# Designing a minibinder against a lamin tail domain-containing protein

This site on a lamin tail domain-containing protein from Zoogloeaceae poses a mixed chemical problem. It consists mostly of loops, where exposed backbone, hydroxyl groups and arginines lie beside a tyrosine and a leucine. A binder must cover the nonpolar patches while replacing the hydrogen bonds that polar groups otherwise make with water.

Target sequence: MATATRTLSAALQPVIEYDNPGYSSTILNIDVQNKGAAAVAGWKVLARRTKSAPLRDITPASITAADGNLVVTPSPRAAANLAAAANTQLALNVTLWDRVEIHFQGVGAELVAHWESL

Starting minibinder, 94 residues: HKRQKLINAVLKGVHAFIQFKDGDESLKAEVKEIFHEWYDLQKDFIKDNPSKELKKSLKTVKKIVKKMDKNFKVKDISKKEVINLGKKVIKLVQ

Modelled complex:
């Protein structure tokens, strides 16, 4: 299990950073709490398939559930607009990805995130 | 871990190839790298788990890798062919 606490700014910054060990089919379970006074203003999910590849934006709008390999529970939009004092849970299928980063922005938001692969 | 590493490389290769064929030309180097990894892992898996069907499919993977090495000349290789190849290899490895 890993954890991070981040005070968000107007710029996107990484909050969740996961390196996939690469020998199991993996669901990454994520719990995010916004302890700040303002909502999250936006997010991106970045990932690479190999250590030598660049990180690419795979946020559902760019690489979608139509590929069958990114499961987000609840909706990705709930994380992208996470209200002040709210929590959300995400589940991502990270089997195809060597590394996944989730970036957030939002002046006045403060995120506490925990994540674990099973 | 050899079985799972091969399965993951096959899934990555199929996924990346589909996106390339759907128009993302920026993926050429990544697709080529993954197919080389797929070939190497399948060849290594066969050493411990001999199979006529895996050896035959490995020849198909090798032909694809050679076309990728030759200026990525994969125009005549369809998404369906790569999907079917990947499904076959995964079934044989499981």
């Amino acid at each position: 299990m890993a954890t991070a606490t981040r005070t968000l700014s107007a710029a996107l910054q990484p909050v969740i950073e996961y390196d996939n060990p690469g020998y199991s089919s993996t669901i990454l379970n994520i719990d995010v709490q916004n302890k700040g006074a303002a909502a999250v203003a936006g997010w991106k999910v970045l990932a690479r398939r190999t250590k030598s590849a660049p990180l690419r934006d795979i946020t559902p709008a760019s690489i979608t559930a139509a590929d069958g390999n990114l499961v987000v529970t609840p909706s990705p939009r709930a994380a992208a607009n996470l209200a002040a004092a709210a929590n959300t849970q995400l589940a991502l299928n990270v089997t195809l990805w060597d590394r996944v980063e989730i970036h957030f922005q939002g002046v006045g938001a403060e995120l506490v995130a925990h994540w674990e692969s099973l | 871990h050899k079985r799972q590493k091969l399965i993951n490389a096959v899934l990555k290769g199929v996924h990346a190839f589909i996106q390339f064929k759907d128009g993302d030309e920026s993926l050429k180097a990544e697709v080529k790298e993954i197919f080389h990894e797929w070939y190497d892992l399948q060849k290594d898996f066969i050493k411990d788990n001999p199979s006529k069907e895996l050896k035959k499919s490995l020849k198909t993977v090798k032909k694809i890798v050679k076309k990728m090495d030759k200026n990525f000349k994969v125009k005549d290789i369809s998404k369906k062919e790569v999907i079917n190849l990947g499904k076959k290899v995964i079934k044989l490895v499981q």

All structures here, and the binding outcomes drawn from them, are computed rather than measured. The binder meets the site mainly through helices 1 and 2, and each candidate makes substitutions in the best design so far.

## 1. N8L, E33K, I34L

With N8L, E33K and I34L, the modelled interface deteriorates. Binder N8, in helix 1, hydrogen-bonds to the target's G22 backbone, which a leucine side chain cannot do. In helix 2, E33 bonds to target T50 and S52, and I34 rests against T50. The candidate cannot be placed reliably, so lost hydrogen bonds are only a plausible cause.

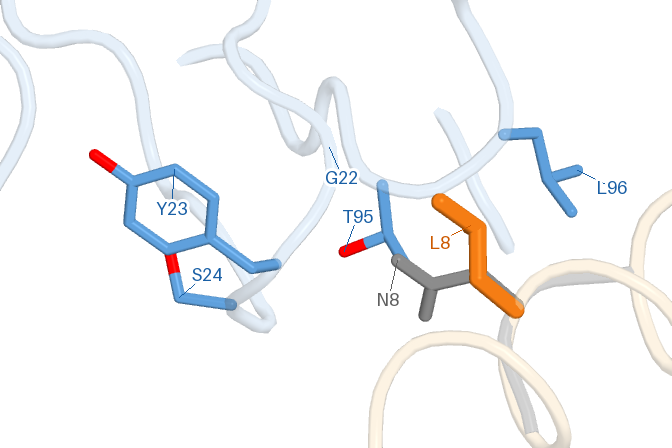
N8L overlaid on the earlier pose, with the old side chain gray, the new one orange and target residues, including G22 and T95, blue. Only one of the repeated predictions is pictured each time, with dashes for its possible hydrogen bonds; the description keeps to bonds found in a majority of the models.

## 2. L11Q, L27E

L11Q with L27E is predicted to be damaging. Binder L11, in helix 1, grazes target T95 and L96, while L27, in helix 2, lies against target R56. Glutamate could in principle pair with that arginine, but no dependable arrangement emerges.

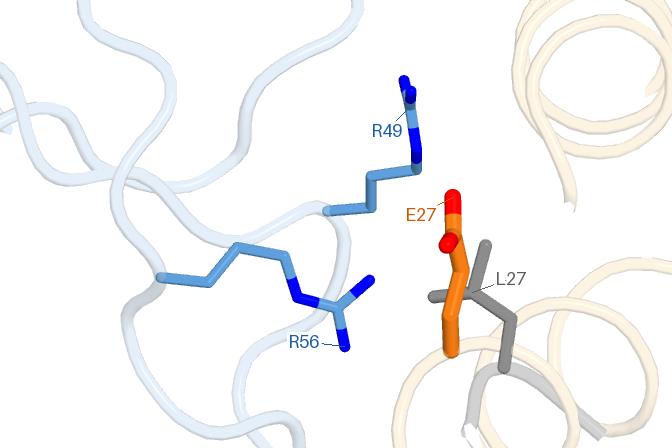
L27E beside target R49 and R56.

## 3. K5M, E30F

The K5M, E30F candidate is expected to be a weaker binder. Binder K5, in helix 1, only brushes target G22, whereas E30, in helix 2, forms salt bridges with target R49 and R56. Phenylalanine offers neither charge nor hydrogen bonding, which may matter, though the new geometry is uncertain.

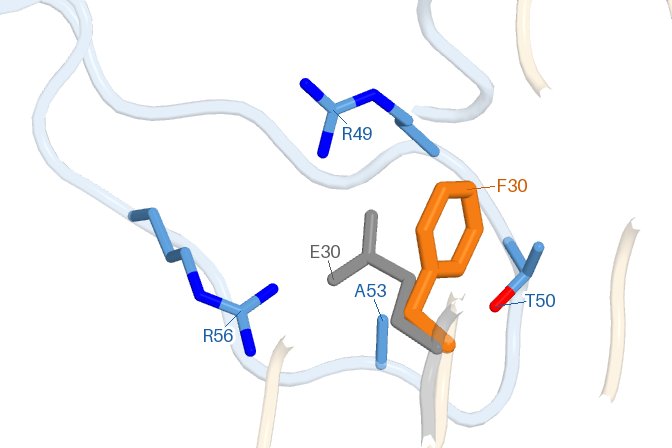
E30F overlaid on the earlier pose, near target R49, T50 and R56.

## 4. Q4F, L11Y

Combining Q4F and L11Y is computed to be unfavorable. Binder Q4, in helix 1, leans on target Y23, where aromatic stacking seems plausible. The added rings may instead crowd this face, but the model is too uncertain to show it.

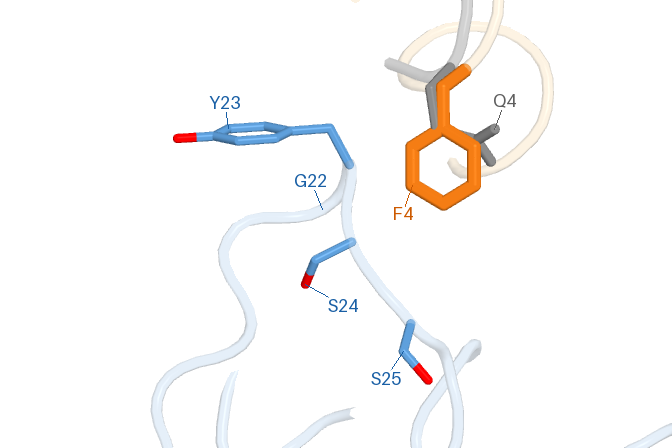
Q4F beside target G22, Y23 and S24.

## 5. H15Y, L27M

After H15Y and L27M, the modelled interface deteriorates. Binder H15, in helix 1, hydrogen-bonds to target R49 and touches target D67, L96 and W97. Tyrosine enlarges that ring while methionine puts a more flexible chain by target R56. Without a trustworthy placement, contacts cannot explain the result.

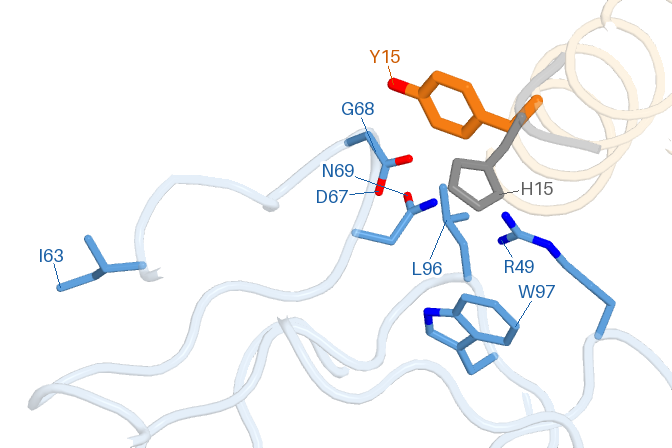
H15Y among target R49, D67, L96 and W97.

## 6. A16G, S26M

A16G plus S26M is predicted to be damaging. Binder A16 sits against target R49, and S26, in helix 2, scarcely reaches target R56. Glycine may loosen helix 1, although the candidate's contacts remain unresolved.

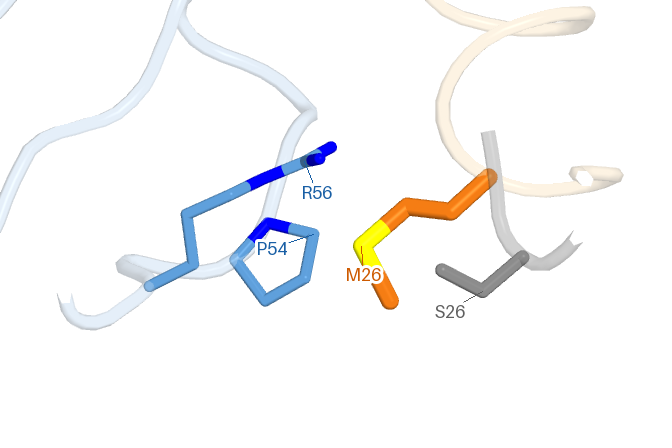
S26M near target P54 and R56.

## 7. K5R, K12S, E33Q

Together, K5R, K12S and E33Q are computed to be unfavorable. Binder K12, in helix 1, lies along target L96 and hydrogen-bonds to the backbone of target R49. Serine is probably too short for that job. Position 5 keeps its charge and position 33 loses it, with unknown effects on contacts.

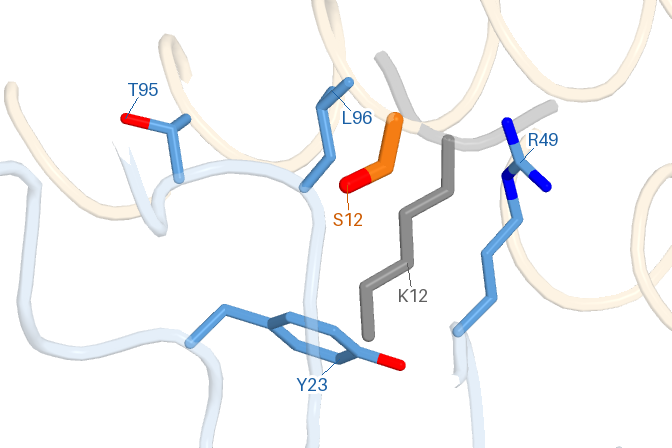
K12S near target R49, T95 and L96.

## 8. Q4M, L27F, E33Y

Q4M, L27F and E33Y give what is expected to be a weaker binder. Hydrophobic or aromatic groups replace side chains facing target Y23, R56 and T50, and the docking becomes ambiguous. Tyrosine may suit the target's T50 and S52 hydroxyls less well than a carboxylate does.

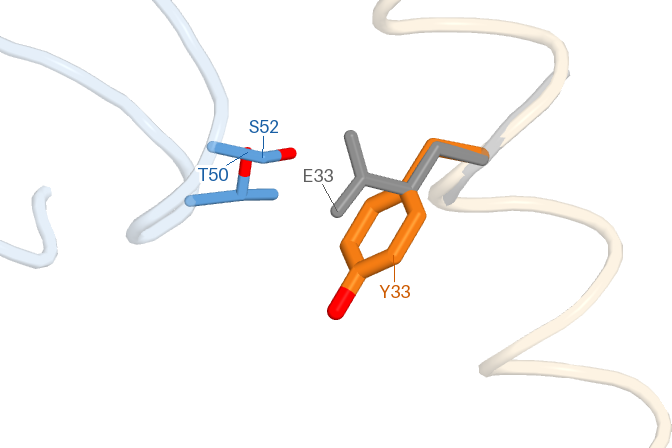
E33Y overlaid on the earlier pose, beside target T50 and S52.

## 9. H15N, I34K

H15N and I34K make the modelled interface deteriorate. Asparagine removes the ring lying against target L96, and lysine brings positive charge to a position beside target R49. Poorer packing and repulsion are both possible, but no reliable complex confirms either.

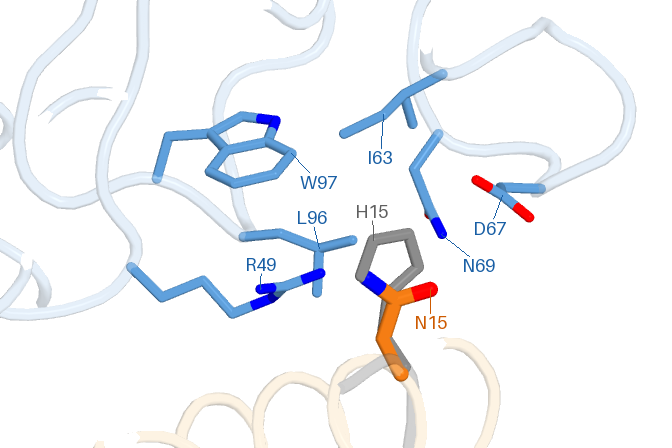
H15N overlaid on the earlier pose, among target R49, L96 and W97.

## 10. Q4R, I34M

The pairing of Q4R with I34M is predicted to be damaging. Arginine lengthens the side chain facing target Y23, while methionine replaces a branched residue against target R49 and T50. The binder's orientation is unsettled, and neither substitution can be blamed alone.

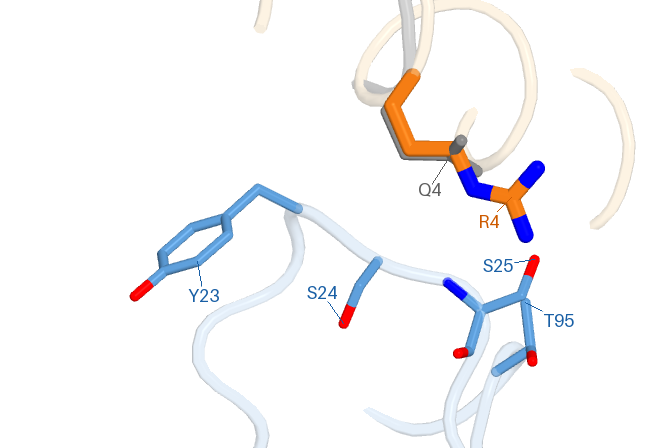
Q4R overlaid on the earlier pose, near target Y23 and S24.

## 11. A16D, E33H

A candidate carrying A16D and E33H is computed to be unfavorable. Aspartate could attract target R49, but it supports helices less well than alanine. Histidine may also fail to reproduce the bonds to target T50 and S52. The prediction is too unsure to test these ideas.

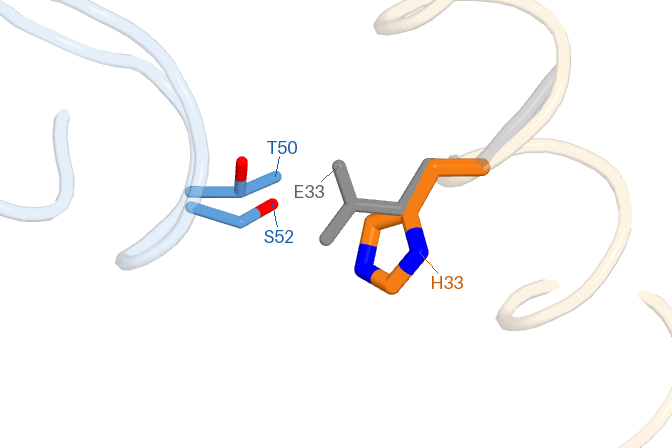
E33H overlaid on the earlier pose, beside target T50 and S52.

## 12. H15T, E33D

With H15T and E33D, the design is expected to be a weaker binder. Threonine gives up the ring beside target L96, and aspartate keeps its charge but has less reach toward target T50 and S52. Both may be too short, though their contacts are undetermined.

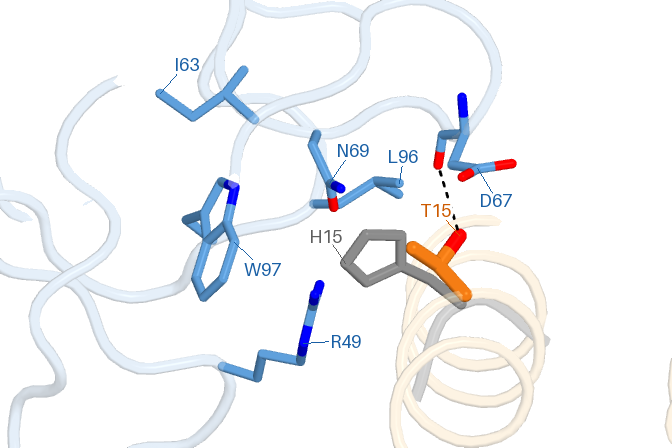
H15T among target R49, D67 and L96.

## 13. L11V, K12S

L11V alongside K12S is predicted to be damaging. Both shorten side chains near target L96, and no clear binding mode results. Serine again probably forfeits the bond to the target's R49 backbone, but it is not tested alone. The starting sequence remains the best design so far.

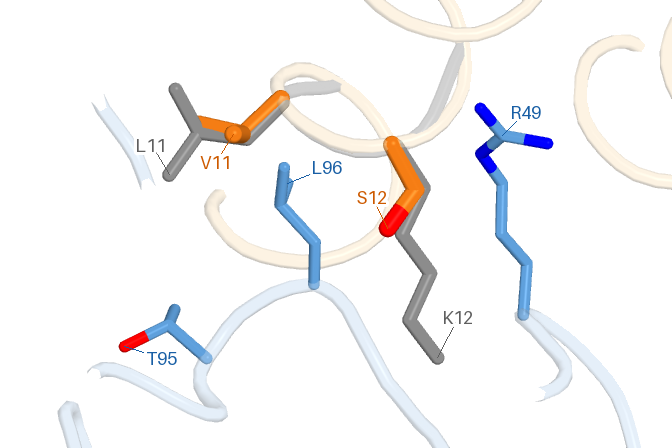
L11V and K12S overlaid on the earlier pose, near target R49, T95 and L96.

## 14. N8R, I46A

With N8R and I46A, the modelled interface improves. Binder R8 trades asparagine's bond to target G22 for packing there, and hydrogen-bonds to the backbone of target T95 and W97. Binder K12 also gains packing against target R49. Arginine's reach and multiple donors plausibly suit exposed backbone carbonyls. Position 46, in helix 2, has no consistent target contact before or after, but could act indirectly. Both substitutions carry forward.

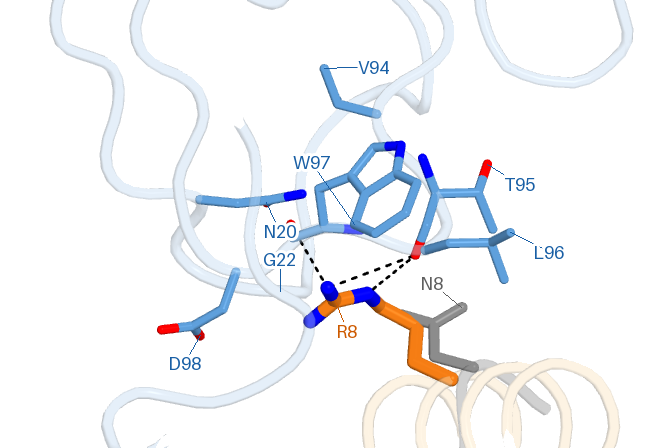
N8R among target G22, T95, W97 and D98.

## 15. R8H, E30A

R8H with E30A is computed to be strongly unfavorable. Histidine lacks arginine's reach toward the target's T95 and W97 backbone, and alanine cannot form salt bridges with target R49 and R56. Stripping polar contacts from both helices may explain why no convincing complex forms.

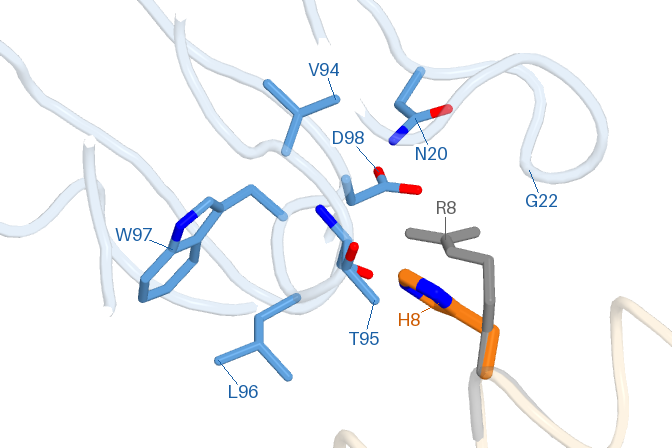
R8H overlaid on the earlier pose, near target G22, T95 and W97.

## 16. Q4R, H15Y

The pairing of Q4R with H15Y is predicted to be advantageous. Binder R4 keeps the packing against target Y23 and adds a hydrogen bond to its backbone. Binder Y15 stays on target L96 but loses histidine's bond to target R49. Binder L11 settles against target T95, and target R49 gains packing from binder L27 while losing it from K12 and A16.

Both substitutions are kept. Each appears earlier in an unfavorable candidate, so the accompanying substitutions, or the background now containing R8 and A46, probably matter.

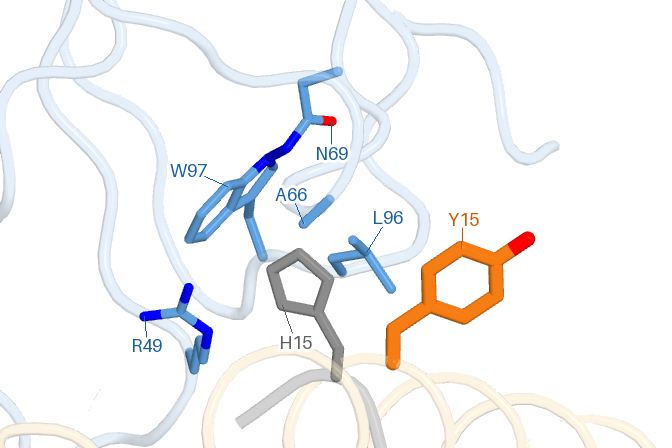
H15Y among target R49, A66, L96 and W97.

## 17. L11I, E30D, K73S

L11I, E30D and K73S give what is expected to be a stronger binder. At position 30, salt bridges with target R49 and R56 and contact with target A53 give way to packing against R49 and T50 and a hydrogen bond to T50. The shorter acid may fit this loop more closely.

Binder I11 only skims target T95 and L96, and loop position 73 still has no lasting contact. Binder R8 now bonds to the target's S24 backbone, giving up its bonds to target T95 and W97 and a salt bridge with target D98. All three substitutions carry forward, with their contributions unseparated.

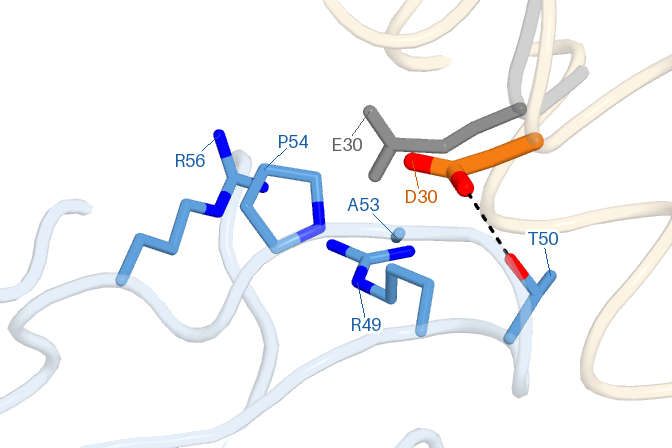
E30D beside target R49, T50, A53 and R56.

## 18. L27F, S57A

After L27F and S57A, the modelled interface deteriorates sharply. Binder F27 retains leucine's contact with target R49 and adds target R56, while position 57, in helix 3, makes no steady contact in either form. The contacts do not explain so large a loss, and neither substitution is kept.

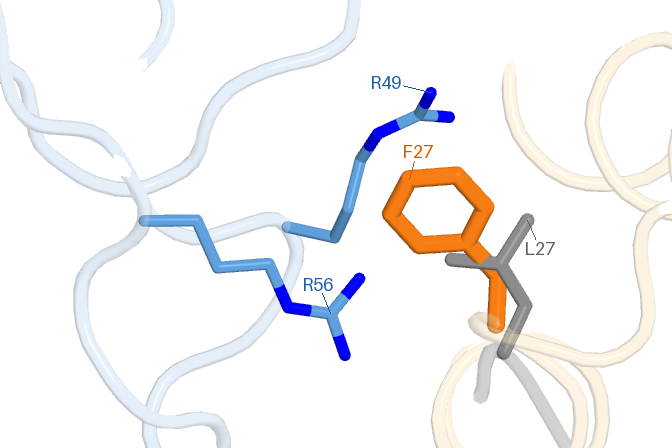
L27F beside target R49 and R56.

## The resulting design

Candidate 17 is the overall best and is expected to be a much stronger binder than the start. It carries Q4R, N8R, L11I, H15Y, E30D, I46A and K73S.

Final sequence: HKRRKLIRAVIKGVYAFIQFKDGDESLKADVKEIFHEWYDLQKDFAKDNPSKELKKSLKTVKKIVKKMDKNFSVKDISKKEVINLGKKVIKLVQ

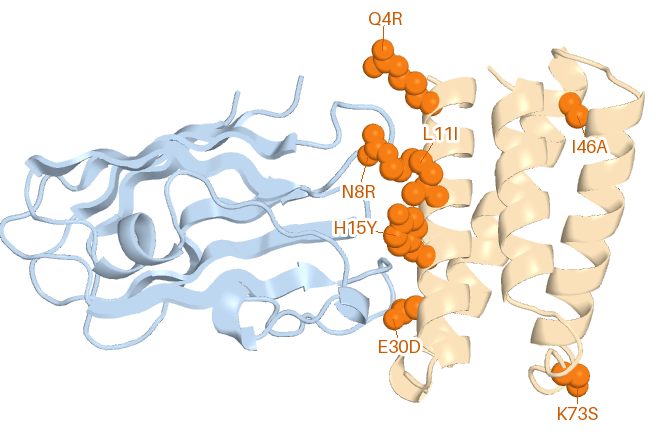
The whole final complex, with the target pale blue, the binder pale orange and side chains that differ from the start as orange spheres.

## What this target wants from a binder

On helix 1, the predictions favor long hydrogen-bond donors that reach exposed target backbone: arginine at position 4 for Y23, arginine at 8 for S24 or the T95 region, and lysine at 12 for R49. A ring at binder position 15 covers target L96. Binder H1 and K5 flank target Y23, and binder Q19 bonds to target R49 and the A66 backbone, though H1 and Q19 are never varied.

On helix 2, they favor acids that accept hydrogen bonds from target hydroxyls: aspartate at 30 for T50, and glutamate at 33 for T50 and S52. Aliphatic binder residues L27 and I34 supply packing against target R49 and T50, respectively.

The predictions disfavor candidates that shorten position 12, remove the ring at 15, make 30 nonpolar or replace L27, E33 or I34. Because every candidate combines substitutions, these preferences depend on context, and a substitution from an unfavorable combination can still belong in a favorable one.